Engineer: The target is the bacterial ribonuclease P protein component: MTKTPLMLRAAKDFAALQHSDRSRSDRLLVARFVSNGLDRTRFGISTGRRVGGAVVRNRIRRRVREGLRALVPRFVPGWDVLLVVRPASSTASQAELAQALERLLHKGGALQGEGIPR

The starting binder is a nanobody, numbered sequentially along its chain: QVQLQESGGGLVQAGGSLRLSCAASGSISGLIFMDWDRQAPGKQRELVATIFDDGRIDYADSVKGRFTISRDNAKNTVYLQMNSLKPEDTAVYYCNAALRISRNRAKRYWGQGTQVTVSS

Backbone model:
């Protein structure tokens, strides 16, 4: 698994996701989806101050990116996805975080293959 | 390969109705979902409605109660019934499909778009 998930950069792309009507959530994350018309899927990661201080927030962003790396082969192209980290993620195991990513992306149509049932 | 052909767009007065069709040619084996997006000039592409292969349906809040997505499996065609149209529904409407190509690969196919114009 050498591939890295593509990350959103432009402010307009984040703005589009703030108003997205497709949202899926659980205890750890909220995922918002917008179709981007591209042949690839891109991700943004949002952490709020309720998640923790800067060190904690940077650590959870890294953990989320690592969880996404395992899923890269299964991404359905054409999505921009905003992952909003909820405070419970700061104390979740990496396995719990990975399962949340897989479940929410599958339910939103951004992940192909067998998902983890609820 | 899958080719998608939209039809049914046009000009309609506010309060009117249109029915869009998206016919898929070729194999749709491995279908994950089919959906409709729209894009108005100068605006971001917006998800309108999705029908998943397992029967789940999702709508944008702005069209709930007015638009209905449906699928005719025999014809490999997806429809978007648009009622109570408003000027803000004016856009190019795009059909697309997501298919599982292999265990580790999915692909999306896009139609060319059909213009919907709602006059006030």
């Amino acid at each position: 698994m050498t591939k890295t998930p593509l990350m959103l950069r432009a402010a307009k792309d984040f703005a589009a996701l703030q108003h997205s009507d497709r949202s899926r959530s659980d205890r750890l994350l909220v995922a918002r989806f917008v179709s981007n018309g591209l042949d690839r899927t891109r991700f943004g990661i949002s952490t709020g101050r309720r998640v923790g201080g800067a060190v904690v927030r940077n650590r959870i962003r890294r953990r989320v990116r690592e969880g996404l790396r395992a899923l890269v082969p299964r991404f359905v192209p054409g999505w921009d996805v905003l992952l909003v980290v909820r405070p419970a993620s700061s104390t979740a195991s990496q396995a719990e975080l990975a399962q949340a990513l897989e479940r929410l992306l599958h339910k939103g149509g951004a992940l192909q293959g067998e998902g983890i049932p609820r | 390969q899958v080719q998608l052909q939209e039809s049914g767009g046009g000009l309609v007065q506010a309060g009117g109705s249109l029915r869009l069709s998206c016919a898929a040619s070729g194999s749709i084996s491995g279908l994950i979902f089919m959906d409709w997006d729209r894009q108005a000039p100068g605006k971001q592409r917006e998800l309108v409605a999705t029908i998943f292969d397992d029967g789940r349906i999702d709508y944008a809040d702005s069209v709930k109660g007015r638009f209905t997505i449906s699928r005719d499996n025999a014809k490999n065609t997806v429809y978007l019934q648009m009622n109570s149209l408003k000027p803000e529904d004016t856009a190019v409407y795009y059909c697309n499909a997501a298919l599982r190509i292999s265990r580790n690969r999915a692909k999306r196919y896009w139609g060319q778009g059909t213009q919907v114009t709602v006059s006030s």

Analyst: All structures and outcomes here are computed by a prediction model, with no binding measured.

Engineer: What does N104G, in the binder's CDR3, do?

Analyst: Computed binding goes down, so the starting design remains the reference. N104 rests against target P73, which glycine only grazes. Binder Q44 also loses its contact with target A16, and binder R103 its backbone hydrogen bond to target Q112. Glycine may both remove packing and loosen the loop.

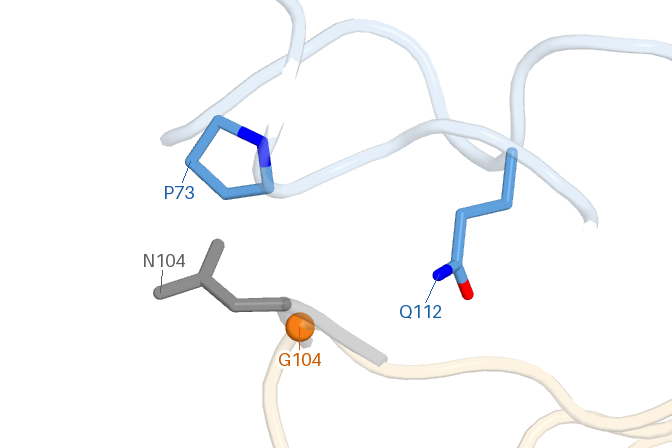
N104G is shown with the old side chain in gray, the new residue in orange, and target P73 and Q112 in blue. The close-ups each come from a single predicted structure, whose polar contacts are dashed; some don't hold up in repeat predictions, and the text doesn't count them.

Engineer: And F52G, in CDR2?

Analyst: It is strongly disfavored by the calculation. The F52 ring lies against target G109, and without it the model cannot place the binder reliably. A target glycine leaves backbone exposed for a flat ring to cover, which another glycine presumably cannot do.

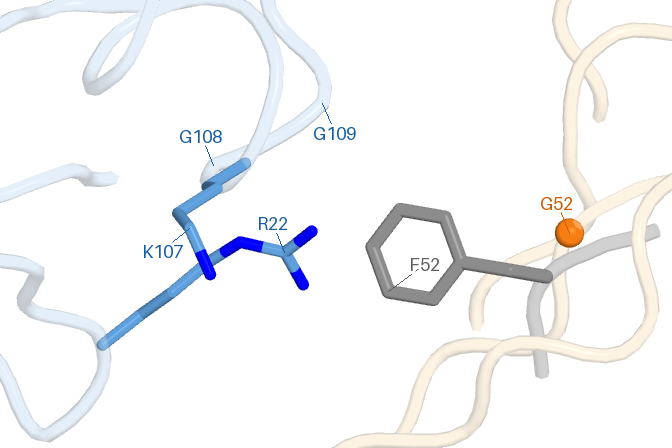
F52G is shown with target R22, K107, G108 and G109.

Engineer: How does R105H in CDR3 fare?

Analyst: Predicted affinity rises, and this becomes the reference. Arginine and histidine both just brush target P73 and Q112, so the contacts don't explain the gain. Shedding a positive charge near a very basic target might help.

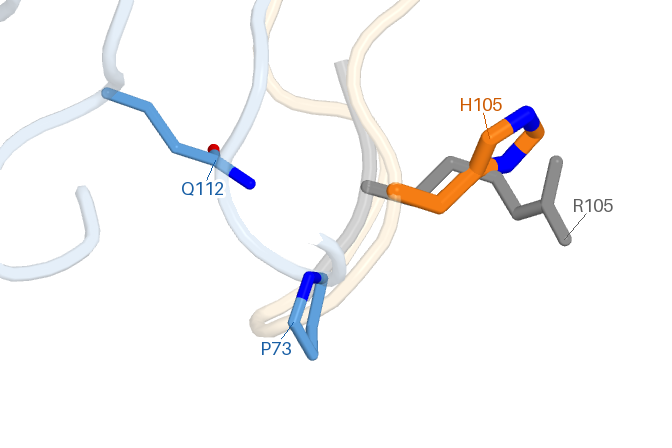
R105H appears beside target P73 and Q112.

Engineer: What about R56P/R100Y, in CDR2 and CDR3?

Analyst: That variant is far less likely to bind, by the model, and has no dependable pose. In the reference, binder R56 hydrogen-bonds to the backbone of target K107, while binder R100 leans on target Q112 and bonds to the backbone of G113. Proline cannot replace that side-chain bond and may distort CDR2, but this trial cannot separate the two substitutions.

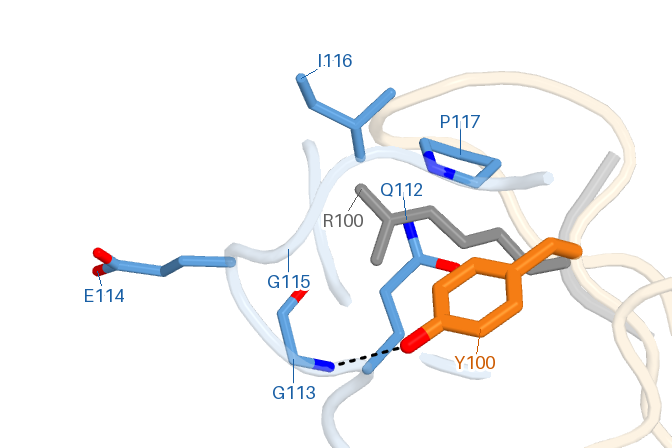
R100Y, one substitution of the pair, is shown with target Q112 through P117.

Engineer: And R100Y by itself?

Analyst: Predicted affinity falls, though less steeply, suggesting that R56P added to the previous loss. Tyrosine contacts target Q112 and I116 but gives up the bond to G113. In the binder's framework, D37, Q44 and L47 lose their contacts with target S35, A16 and W79, respectively. The bulky ring may shift how the whole nanobody sits.

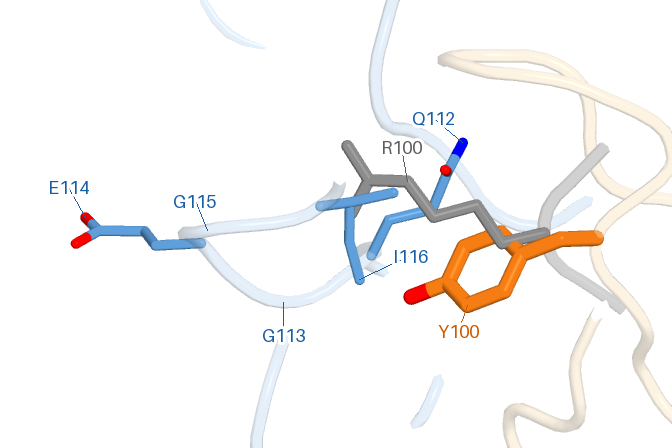
R100Y is shown with target Q112 through I116.

Engineer: What happens with D53E, in CDR2?

Analyst: Computed binding is about the same, so D53 stays. Neither acid makes a lasting contact with the target, which probably leaves room for the extra methylene. Binder D61 is no longer close to the like charge of target D21, with no evident benefit.

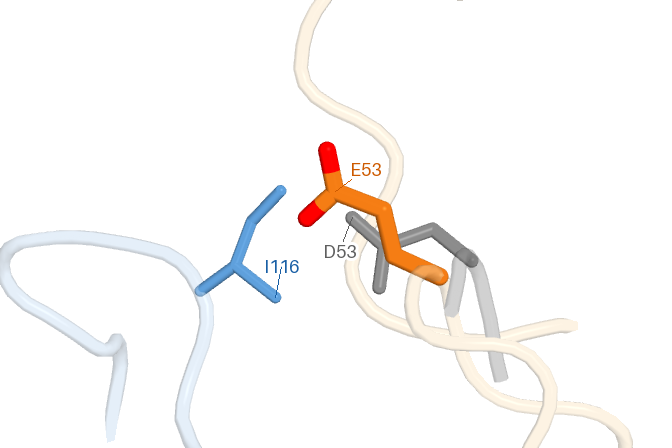
D53E is drawn with target I116.

Engineer: What of F33R/D53K, in CDR1 and CDR2?

Analyst: The calculation heavily disfavors the pair and finds no reliable arrangement for the complex. Binder F33 sits on a nonpolar patch formed by target V76, W79 and G109, whereas D53 has no steady partner. Arginine probably suits that patch poorly, and both substitutions add positive charge against a basic target. Neither can be blamed alone.

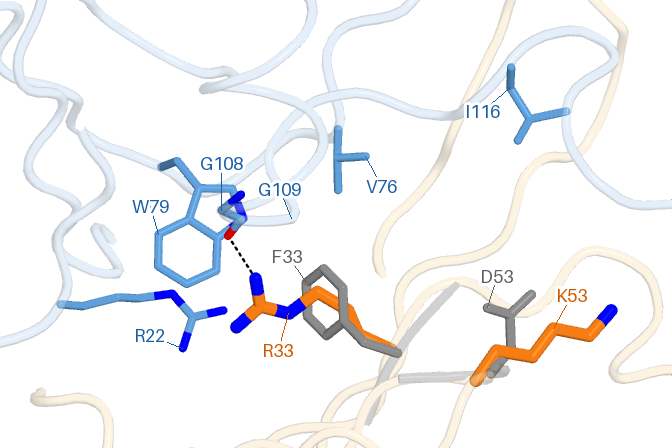
F33R/D53K is shown with target R22, V76, W79, G108, G109 and I116.

Engineer: How about A98L, near the start of CDR3?

Analyst: Computed binding drops sharply. Alanine makes only glancing contact with target V76, and with leucine the binder's placement becomes uncertain. There may be too little room for a larger side chain: a light contact need not mean an empty pocket.

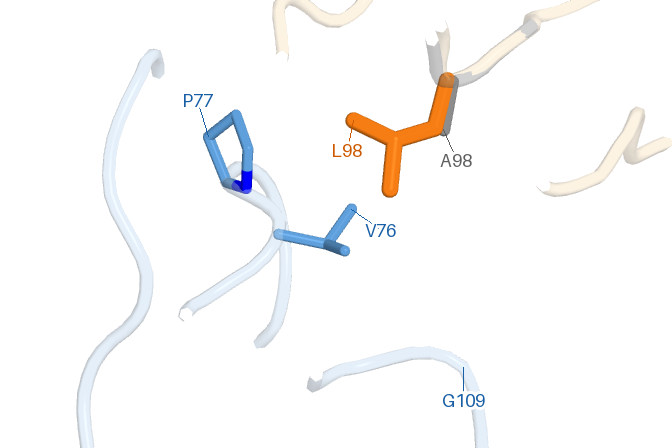
A98L is laid onto the reference pose, with target V76, P77 and G109.

Engineer: And S29R, in CDR1?

Analyst: Predicted affinity hardly moves, and the reference keeps serine. Neither residue engages the target consistently, so added positive charge seems tolerable at this peripheral position.

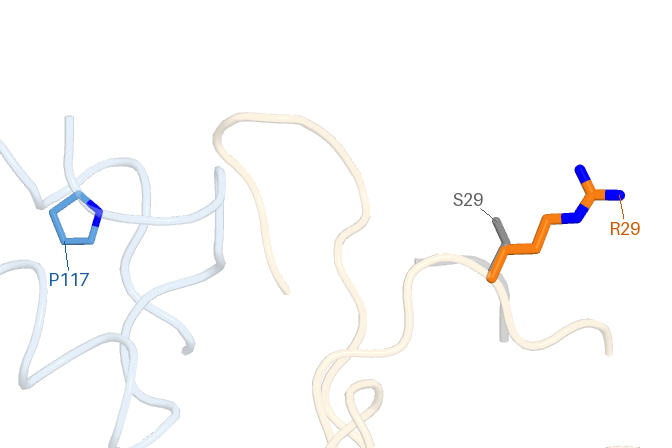
S29R is shown with target P117.

Engineer: What does R108M do in CDR3?

Analyst: It makes the design much less likely to bind, by the model. Binder R108 hydrogen-bonds to target S35 and the backbone of P77 and G78, while lying against P77 and W79. Methionine is long and flexible but lacks arginine's hydrogen-bond donors, which may be why no convincing pose emerges.

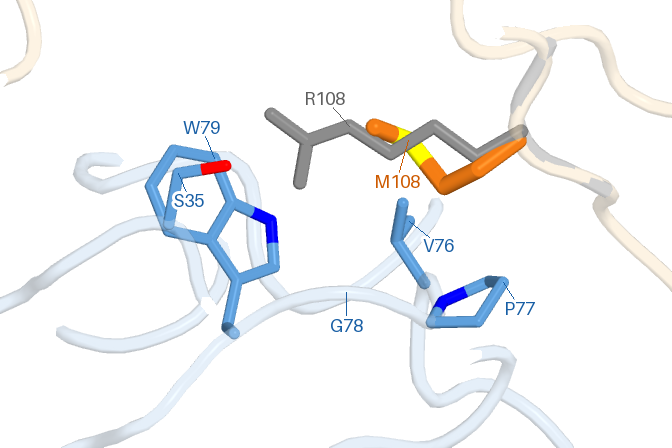
R108M is overlaid on the reference pose, with target S35 and V76 through W79.

Engineer: And R108F, at the same position?

Analyst: Predicted affinity again falls steeply, with no trustworthy pose. A ring could in principle pack against target P77 and W79, but it cannot supply the hydrogen bonds. Together with methionine, it suggests that hydrophobic bulk is not enough here.

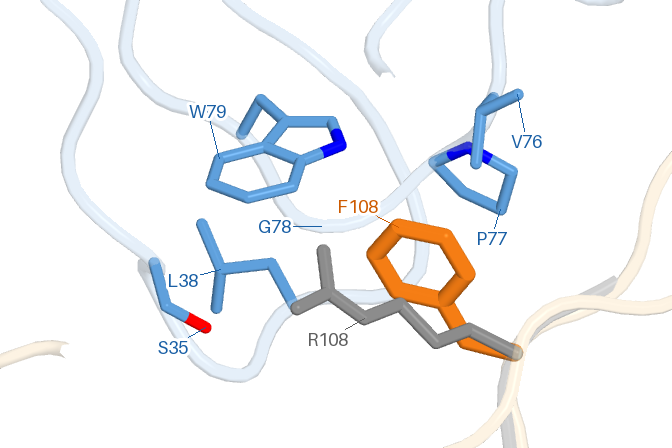
R108F is overlaid on the reference pose, with target S35, L38 and V76 through W79.

Engineer: How does D58Y/R100Y, in CDR2 and CDR3, come out?

Analyst: It is strongly disfavored by the calculation, leaving the binding geometry unresolved. Binder D58 forms salt bridges with target R22 and R24, which neutral tyrosine cannot make, and the R100 contacts with target Q112 and G113 are also at stake. R100Y alone costs less, so D58Y probably contributes, through lost charge or added bulk.

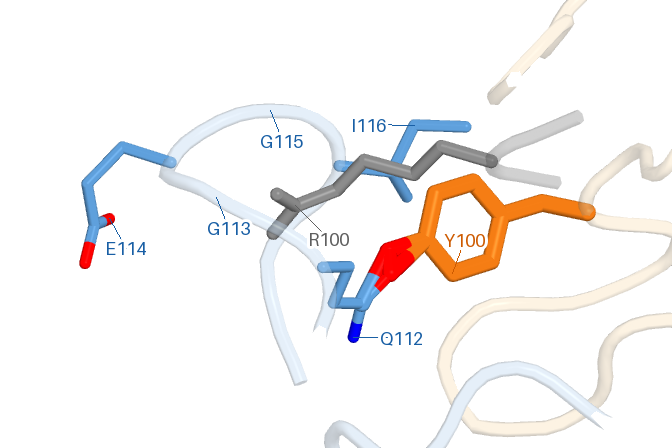
The R100Y half of the pair appears with target Q112 through I116.

Engineer: What about R100N?

Analyst: Computed binding goes up by a large margin, and this is the new reference. Where arginine packs against target Q112 and bonds to the G113 backbone, asparagine hydrogen-bonds to Q112 and touches I116. Binder R103 trades its bond with target Q112 for one with the I116 backbone. A compact, neutral amide may let CDR3 fit this loop better.

The gain comes despite apparent costs: binder F33 loses target V76, binder D58 loses its salt bridge to target R22, and binder R56 approaches the like charge of target R24.

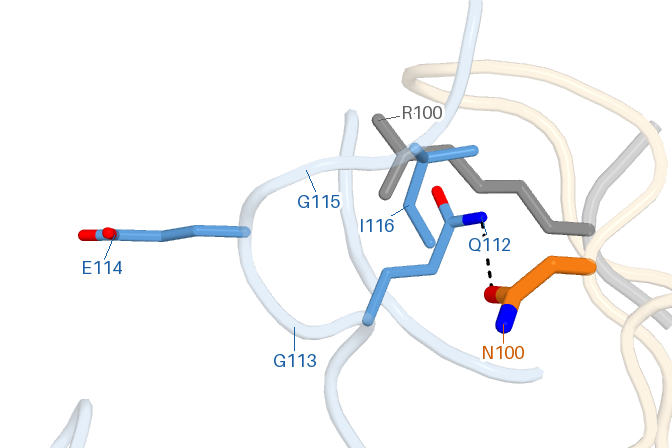
R100N is shown with target Q112 through I116.

Engineer: And D35A/F52W, in CDR1 and CDR2?

Analyst: The pair is favored by the calculation, and both substitutions join the reference. Binder F52 now contacts target G108, while tryptophan spans G108 and G109, plausibly because its broader ring covers more exposed backbone. Binder D35 gives up a salt bridge to target R22, and alanine finds no steady partner. Binder T50 also stops packing against R22, and binder R56 loses its bond to target K107. Neither substitution appears alone, so the credit cannot be divided.

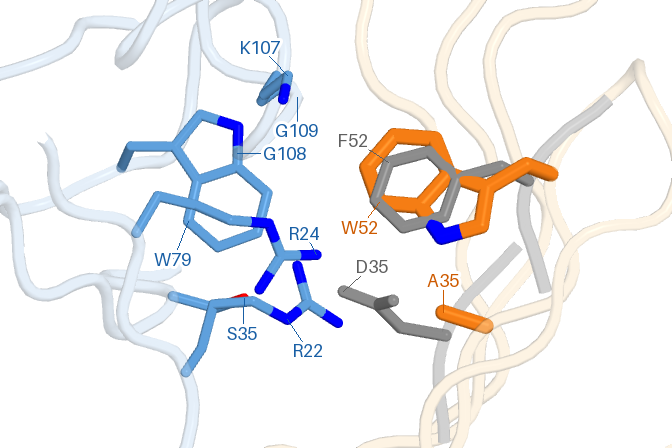
D35A/F52W is shown with target residues including R22, W79, G108 and G109.

Engineer: What is the effect of T50K, in CDR2?

Analyst: Predicted affinity falls a long way. Threonine hydrogen-bonds to target R22, and with lysine the model settles on no clear pose. A longer, positive side chain would likely crowd and repel that arginine.

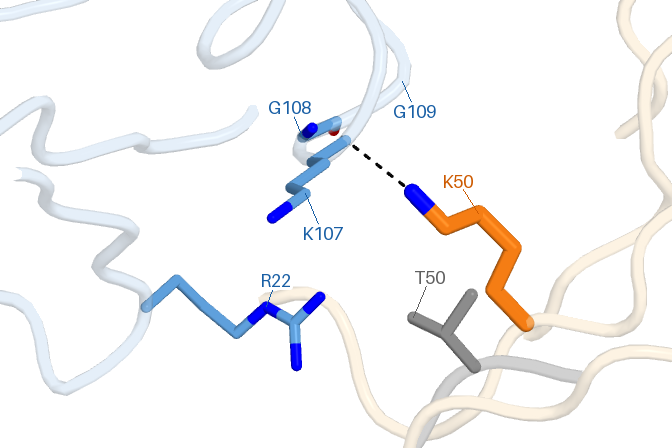
T50K is drawn with target R22, K107, G108 and G109.

Engineer: And K107M, in the binder's CDR3?

Analyst: The design is about as likely to bind as before, by the model, so lysine stays. Both side chains merely skim target P77, and the charge here seems to matter little.

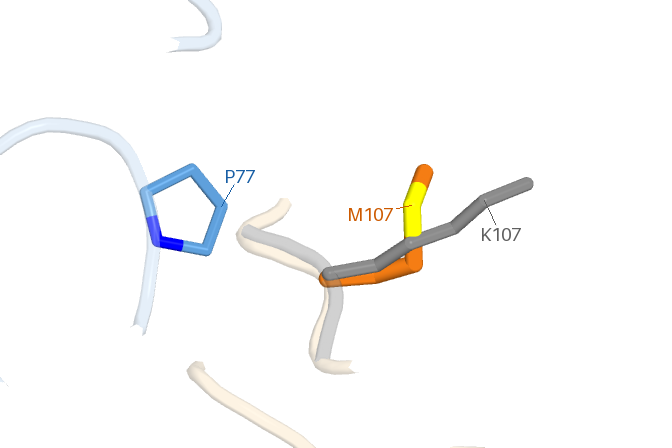
K107M appears beside target P77.

Engineer: How does I32R/N100S, in CDR1 and CDR3, fare?

Analyst: Computed binding goes down. Binder I32 scarcely reaches target V76, whereas arginine hydrogen-bonds to target H106. Serine keeps a bond to target Q112 but packs there instead of on I116. Binder D58 gains packing against target R22, while binder R103 loses its backbone pairing with target P117. A looser hold on I116 and P117 may outweigh the new contacts, though either substitution could be responsible.

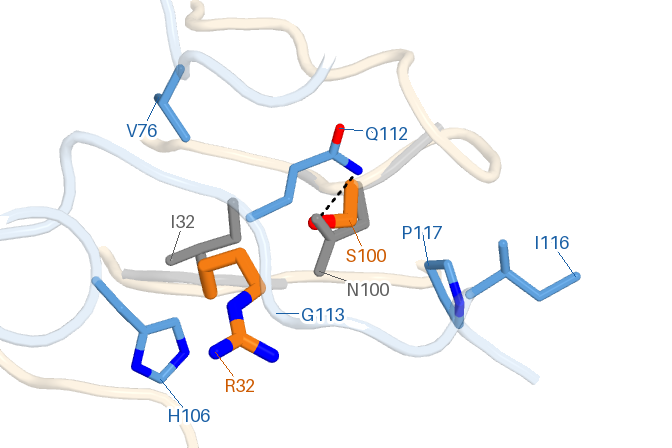
I32R/N100S is shown with target V76, H106, Q112, G113, I116 and P117.

Engineer: What does S102T do, in CDR3?

Analyst: Predicted affinity is essentially unchanged, and the reference keeps S102. Both residues hydrogen-bond to target Q112 through their own backbone, so the extra methyl probably has little to alter.

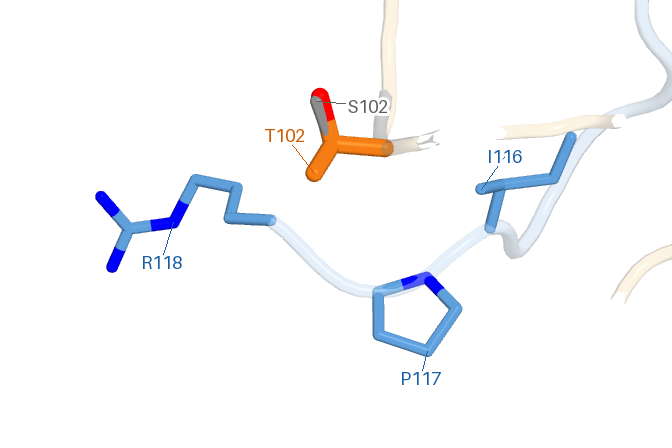
S102T is drawn with target I116, P117 and R118.

Engineer: And S102V/R108L, both in CDR3?

Analyst: The calculation strongly disfavors them and yields no credible pose. Valine could in principle keep the backbone bond to target Q112, but leucine cannot reproduce arginine's bonds to target S35, P77 and G78. The other substitutions at 108 make R108L the likelier cause, although this trial does not isolate it.

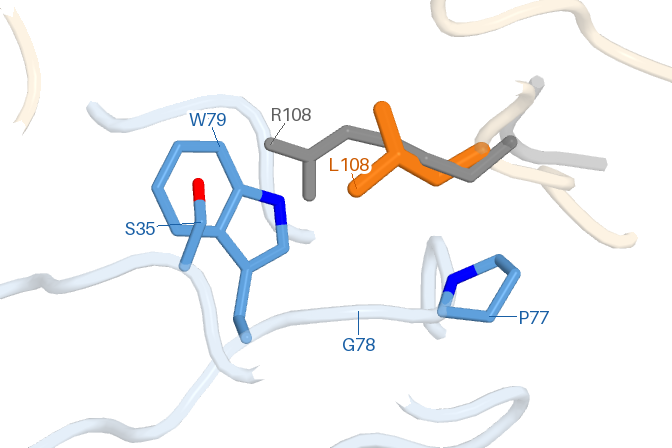
R108L is laid onto the reference pose, with target S35, P77, G78 and W79.

Engineer: Which design is best overall?

Analyst: The one carrying D35A/F52W/R100N/R105H, which has a confidently modelled interface and predicted binding far above the start: QVQLQESGGGLVQAGGSLRLSCAASGSISGLIFMAWDRQAPGKQRELVATIWDDGRIDYADSVKGRFTISRDNAKNTVYLQMNSLKPEDTAVYYCNAALNISRNHAKRYWGQGTQVTVSS

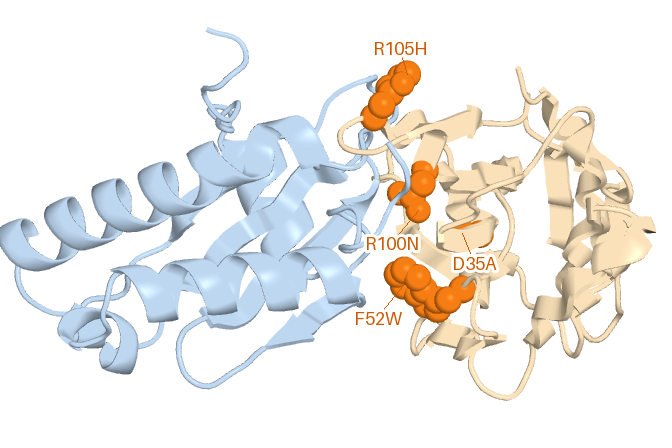
The whole final complex shows the target in pale blue and the binder in pale orange, with side chains that differ from the start as orange spheres.

Engineer: So what does this target want from a binder?

Analyst: The predictions favor arginine at binder position 108, donating hydrogen bonds to target S35 and the backbone of P77 and G78. They favor aromatic rings on the nearby surface: binder F33 against target W79 and G109, and a ring at 52 over target G108 and G109, with tryptophan doing best when paired with D35A. At 100 they prefer asparagine to arginine or tyrosine, within a CDR3 that bonds to target Q112 and the backbone of I116 and P117. Histidine is preferred to arginine at 105. Facing target R22 and R24, they favor keeping the binder's small, polar T50 and acidic D58.

They disfavor hydrophobic replacements at 108, glycine at 52 or 104, leucine at 98 and lysine at 50. F33R, R56P and D58Y are suspect too, though seen only in pairs. The single substitutions at 29, 53, 102 and 107, where side chains have little contact with the target, leave computed binding about where it is.